The binder, a nanobody, covers a face of a bacterial two-component system response regulator where helices flank a strand and its adjoining loops. Exposed hydrophobic side chains lie there among acidic and basic ones. Every structure and outcome below reflects how a prediction model sees the interface, and none is a laboratory measurement.

Target sequence: MITAKILIVEDEPAIADNLAALLTAKGHKAATCCEGAEGVERARKENFDLILLDVMLPRMSGFDVCKMLRSDPKTTKIKIIMVTGLGRMGDVEEAFRAGADDYLIKPFDSARLFKKIEKVLATP

Starting nanobody, numbered sequentially along the chain: EVQLVESGGGLVQAGESLRLSCAASGSMSGVFAMGWYRQPPGKQREGVAAILRLNNIAYAESVKGRFAISKANAKNTVYLQMNSLRPEDTAVYYCKVSTRDVDYWGQGTQVTVSS

Predicted structure:
Amino acid sequence: MITAKILIVEDEPAIADNLAALLTAKGHKAATCCEGAEGVERARKENFDLILLDVMLPRMSGFDVCKMLRSDPKTTKIKIIMVTGLGRMGDVEEAFRAGADDYLIKPFDSARLFKKIEKVLATP
Amino acid sequence: EVQLVESGGGLVQAGESLRLSCAASGSMSGVFAMGWYRQPPGKQREGVAAILRLNNIAYAESVKGRFAISKANAKNTVYLQMNSLRPEDTAVYYCKVSTRDVDYWGQGTQVTVSS
Repeated sequence: MITAKILIVEDEPAIADNLAALLTAKGHKAATCCEGAEGVERARKENFDLILLDVMLPRMSGFDVCKMLRSDPKTTKIKIIMVTGLGRMGDVEEAFRAGADDYLIKPFDSARLFKKIEKVLATP
Repeated sequence: EVQLVESGGGLVQAGESLRLSCAASGSMSGVFAMGWYRQPPGKQREGVAAILRLNNIAYAESVKGRFAISKANAKNTVYLQMNSLRPEDTAVYYCKVSTRDVDYWGQGTQVTVSS
């Protein structure tokens, strides 16, 4: 069982708190932030293994956050799962073009979340 | 650079099946997606199905349950199995291979579904 330090970038507090609780119950360390710029700054300063990154964020899309993380040597290797409300082929394709390792379509249950996390963390 | 060769199109009757193939050659470095787009007569090109990193698969809503995309691991070849075809599936079908910087497109293969 891989345990990890995970950053949740999500602007709705109820969603972020629920995700943090699920991750903590599974043995991970979870942190939250509500804005993309803060997420980038924290990823540069702290040691995260994985970021759960919502696409819909104020001022800056999750796609832009992902691109910024990939362009910086300090953060380019952090695993990123993009979280999206729509499963349209174009949105999913844009997530991977931005550099995401995987995506997760809302709504999702905890089994789907953990399956994605385990798969991504196991990939070199 | 990637070169793409599509095959398998043709004329079929509604309810029948077709299987499209797309063979990719050249450098596959940086490829994150292989998939299919289509352009119906008089309409804009639209996405159909794609295989992405970690074998994630995405489908257009209009083809879910009828079309299946798959990949031959050793041959850089992607397939589109098209079942229960309808006249509205009539289009030129294009293979696409994507990197973060560049999309590569095939020449297209015609699929015509008569009622």

At the outset, the binder's CDR2 lies across the target's V92 and F96 and reaches D101, D102, Y103, K116 and K119. CDR1 rests on the target's E93, F96 and R97, while CDR3 forms salt bridges with E93 and R97. Each step alters the running best and is compared with it.

The first step swaps L to F at position 52, in CDR2, and predicted affinity increases sharply. Leucine packs against the target's V92 and F96; phenylalanine keeps both and also reaches E93. The broader ring probably covers this hydrophobic patch more fully. The swap is carried forward.

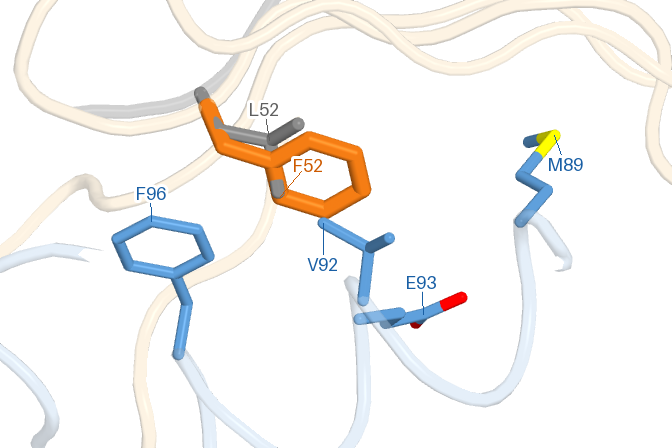
L to F at position 52 beside the target's V92, E93 and F96, with the old side chain gray, the new one orange and target residues blue. Each close-up shows one of several predicted models, with close polar atoms joined by dashes; some don't hold up in repeat predictions, and the text doesn't count them.

In CDR1, F to T at position 32 gives a far poorer predicted binder. The ring lies against the target's E93, F96 and R97, whereas threonine only grazes F96. A small polar side chain seems unable to span this stretch of helix, and phenylalanine stays.

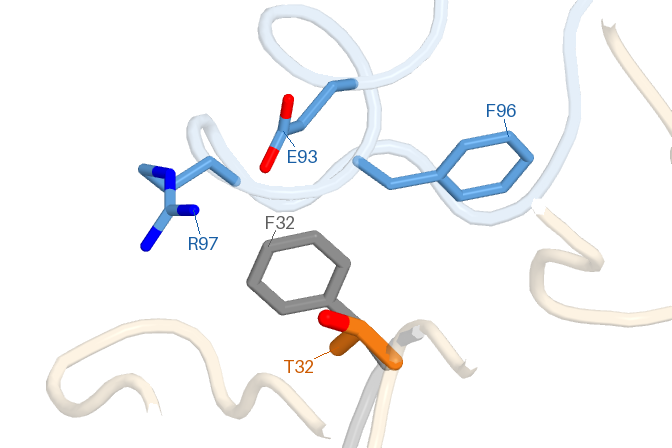
F to T at position 32, with the target's E93, F96 and R97.

With L to Y at position 54, in CDR2, computed binding goes down. Leucine sits against the target's D102 and K119, while tyrosine trades K119 for D101. The rigid ring may fit poorly along the lysine's hydrocarbon stem. The swap is dropped.

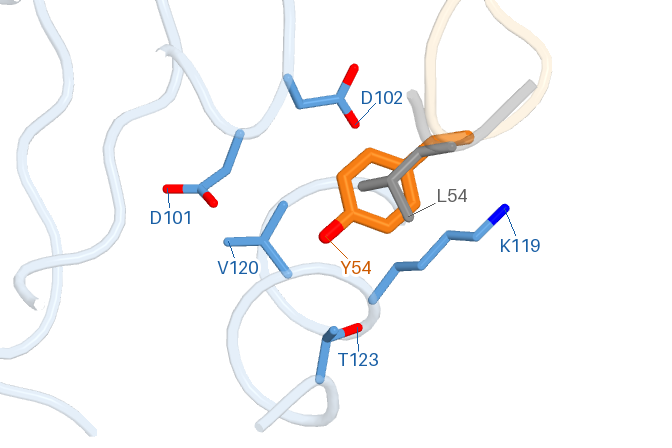
L to Y at position 54, near the target's D101, D102 and K119.

Swapping D to F at position 103, in CDR3, is predicted to diminish binding greatly. The aspartate, though close to the target's like-charged E93, forms a salt bridge with R97. Phenylalanine packs on both but cannot pair with a charge, which likely explains the loss. Aspartate is retained.

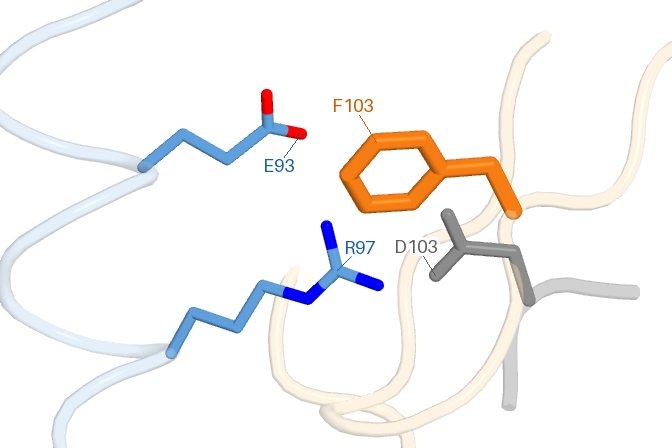
D to F at position 103, with the target's E93 and R97.

Y to F at position 59, in CDR2, leaves predicted affinity about level. Tyrosine only brushes the target's M89, and phenylalanine makes no lasting contact, so the hydroxyl appears to matter little. The running best stands.

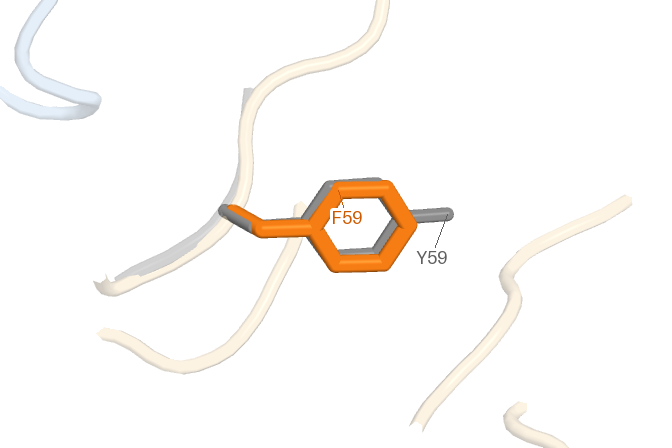
Y to F at position 59, with no target residue near enough to be drawn.

The design with D to Y at position 103 underperforms in silico. Tyrosine packs against the target's E93 and R97 and hydrogen-bonds to R97. That bond may explain why it costs less than phenylalanine, yet it apparently cannot replace the salt bridge. Aspartate again stays.

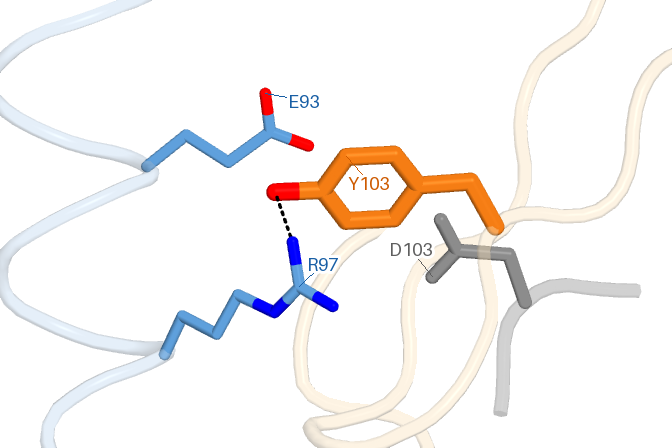
D to Y at position 103, with the target's E93 and R97.

Predicted affinity decreases with N to H at position 56, in CDR2. Asparagine touches the target's F96 and hydrogen-bonds to D102 and K116. Histidine gives up these bonds and packs on the target's F96 and Y103, seemingly too little in return. The swap is not kept.

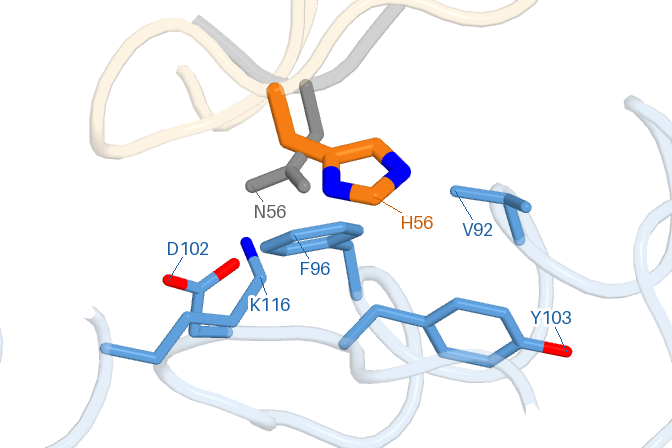
N to H at position 56, among the target's F96, D102, Y103 and K116.

After L to R at position 54, computed binding is essentially unchanged. Arginine keeps contact with the target's D102, exchanges K119 for V120, and hydrogen-bonds to T123 and the backbone of D101. Its flexible chain may gain about as much as it gives up, and leucine remains.

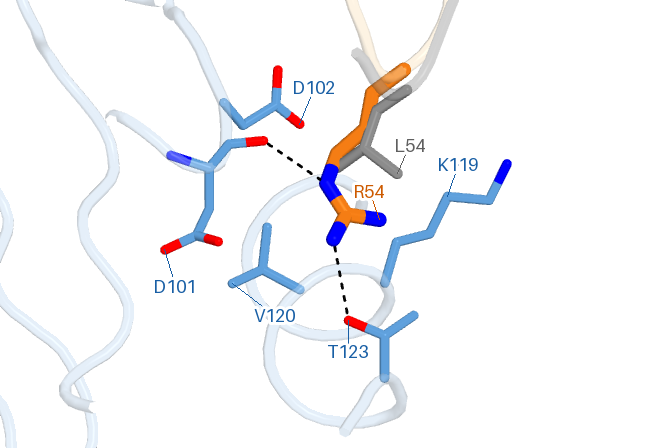
L to R at position 54, with the target's D101, D102, K119, V120 and T123.

R to F at position 53, in CDR2, makes a poorer predicted binder. Both side chains rest on the target's F96, but only arginine forms a salt bridge with D101. The lost pairing, or the stiff ring's fit at this loop, could be responsible. Arginine is kept.

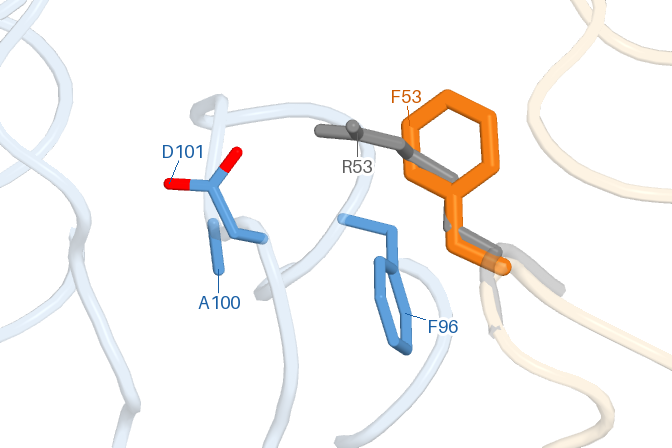
R to F at position 53, beside the target's F96, A100 and D101.

Swapping N to Y at position 56 is predicted to boost binding. Like histidine, tyrosine forfeits the hydrogen bonds to the target's D102 and K116, but it reaches V92 as well as F96 and Y103. The binder's L54 also gains contact with the target's V120. Fuller hydrophobic coverage plausibly outweighs the lost bonds, and this design becomes the running best.

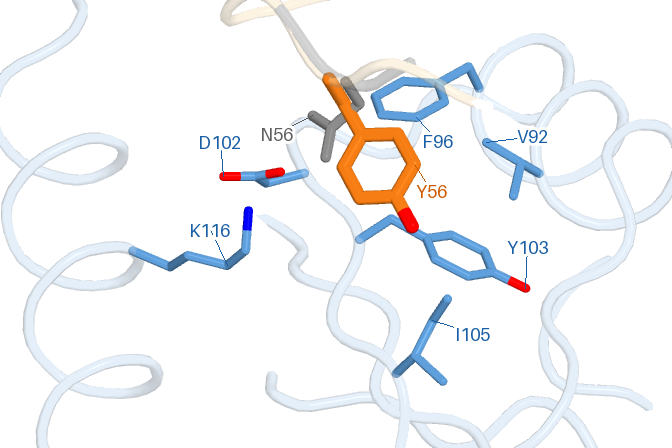
N to Y at position 56, with the target's V92, F96, D102, Y103 and K116.

Computed binding goes down for A to Y at position 58, in CDR2. Alanine touches the target's M89, and tyrosine adds R88. Elsewhere, the binder's L54 moves from the target's D102 to D101, and the binder's R100 rearranges its hydrogen bonds. The added bulk may nudge the nanobody aside, though the contacts give no clear cause. Alanine stays.

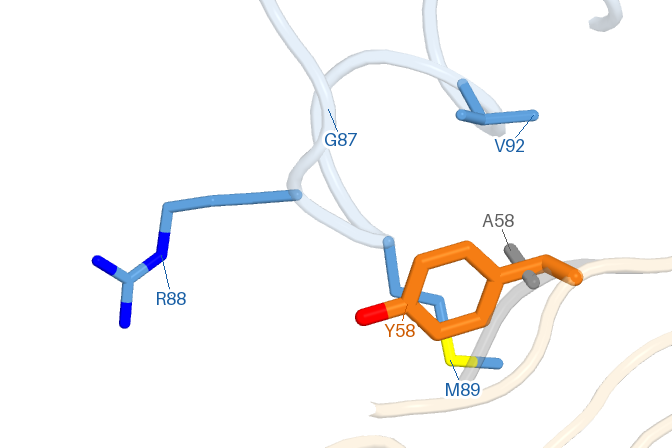
A to Y at position 58, near the target's R88, M89 and V92.

The next step combines F to W at position 32 with A to L at position 33, both in CDR1, and the design outperforms the running best in silico. Phenylalanine here touches the target's F96 and R97; tryptophan extends to E93. Leucine also packs on E93, where alanine has no stable contact. The larger side chains probably fill space along the helix, but neither can be credited alone. Both are carried forward.

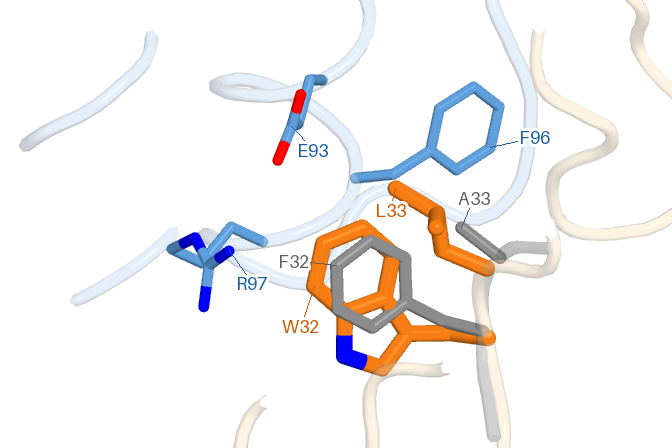
F to W at position 32 and A to L at position 33, with the target's E93, F96 and R97.

With Y to D at position 56, predicted affinity decreases steeply. The packing on the target's V92, F96 and Y103 disappears. Aspartate gains a salt bridge with K116 but sits near the negative D102, so lost coverage and repulsion may both contribute. Tyrosine is retained.

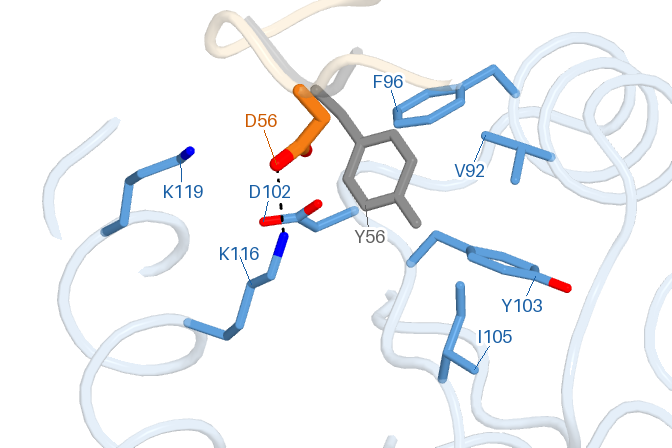
Y to D at position 56, among the target's V92, F96, D102, Y103 and K116.

Y to V at position 56 also underperforms in silico, though less severely. Valine keeps the target's F96 but falls short of V92 and Y103, suggesting that the site needs reach as well as hydrophobicity. The running best is unchanged.

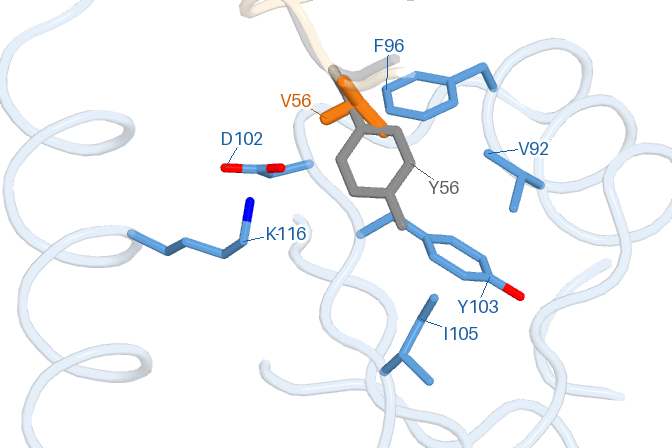
Y to V at position 56, with the target's V92, F96 and Y103.

A much poorer predicted binder results from L to R at position 33. Arginine replaces packing on the target's E93 with a salt bridge, but comes close to the positive R97. The existing bridges, from the binder's K96 to E93 and from its D103 to R97, both vanish. The extra charge seems to disrupt an already paired network, so leucine stays.

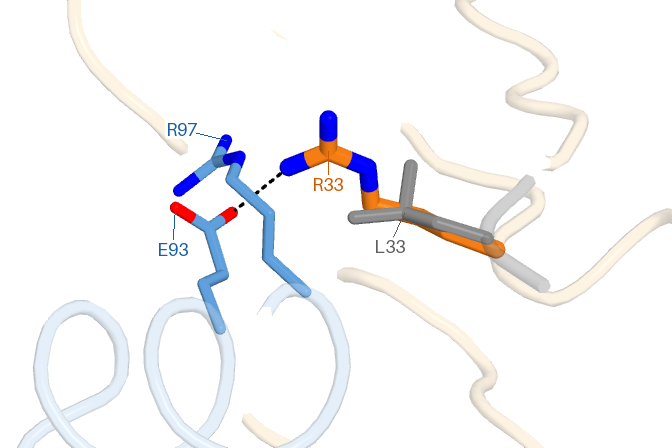
L to R at position 33, with the target's E93 and R97.

Making F to N at position 52 together with R to K at position 100, in CDR3, is predicted to diminish binding severely. The complex cannot be modelled with confidence, so the new contacts are unknown. Beforehand, phenylalanine covers the target's V92, E93 and F96, while arginine has no consistent contact. Losing the ring is the likelier cause, but the swaps are not tested separately. Neither is kept.

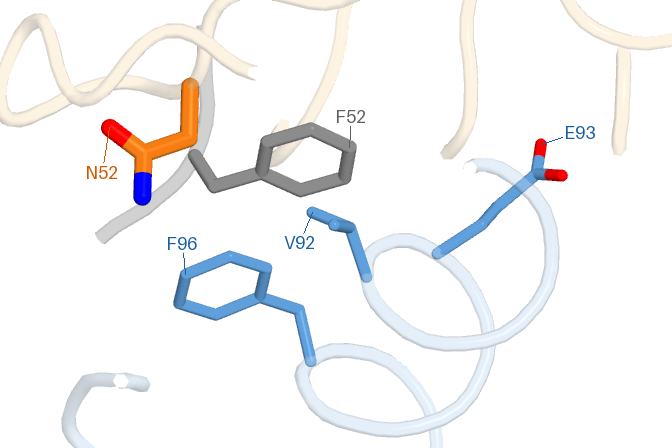
F to N at position 52, with the target's V92, E93 and F96.

For R to L at position 53, predicted affinity holds about steady. In this running best, arginine hydrogen-bonds to the backbone of the target's F96 and A100 but has no salt bridge with D101. Leucine loses those bonds and keeps the packing on F96. The absent bridge, or a better fit than a ring allows, may explain the contrast with phenylalanine. Arginine remains.

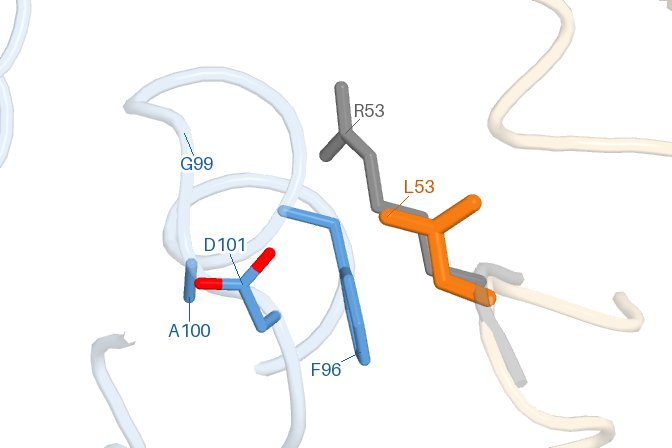
R to L at position 53, near the target's F96, A100 and D101.

The best design overall carries W32, L33, F52 and Y56. It is a far better predicted binder than the starting nanobody, and its interface is modelled with confidence.

Final sequence: EVQLVESGGGLVQAGESLRLSCAASGSMSGVWLMGWYRQPPGKQREGVAAIFRLNYIAYAESVKGRFAISKANAKNTVYLQMNSLRPEDTAVYYCKVSTRDVDYWGQGTQVTVSS

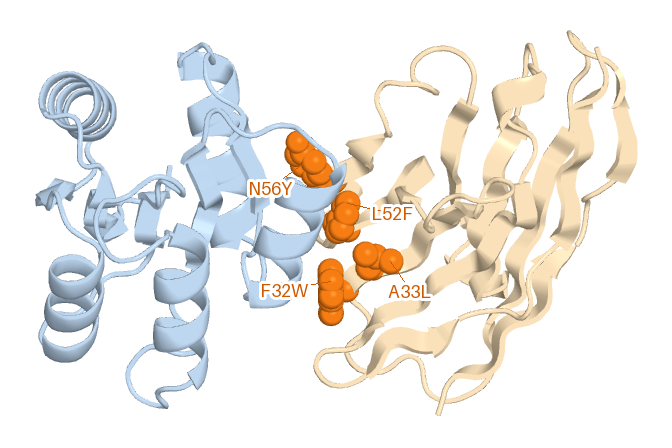
The final complex, with the target pale blue, the binder pale orange and side chains that differ from the start as orange spheres.

On this target, the predictions favor broad aromatic coverage of F96 and its neighbors. That means phenylalanine at binder position 52 over the target's V92 and F96, tyrosine at 56 spanning V92, F96 and Y103, and a large ring at 32 along E93, F96 and R97, best as tryptophan paired with leucine at 33. They also favor keeping the salt bridge from the binder's D103 to the target's R97, beside the pairing of the binder's K96 with the target's E93. Binder positions 53 and 54 tolerate arginine or leucine in the settings tried, and 59 seems peripheral. The predictions argue against small side chains at 32 or 56, a negative charge at 56, a positive charge at 33, and the aromatic rings tried at 53, 54, 58 and 103.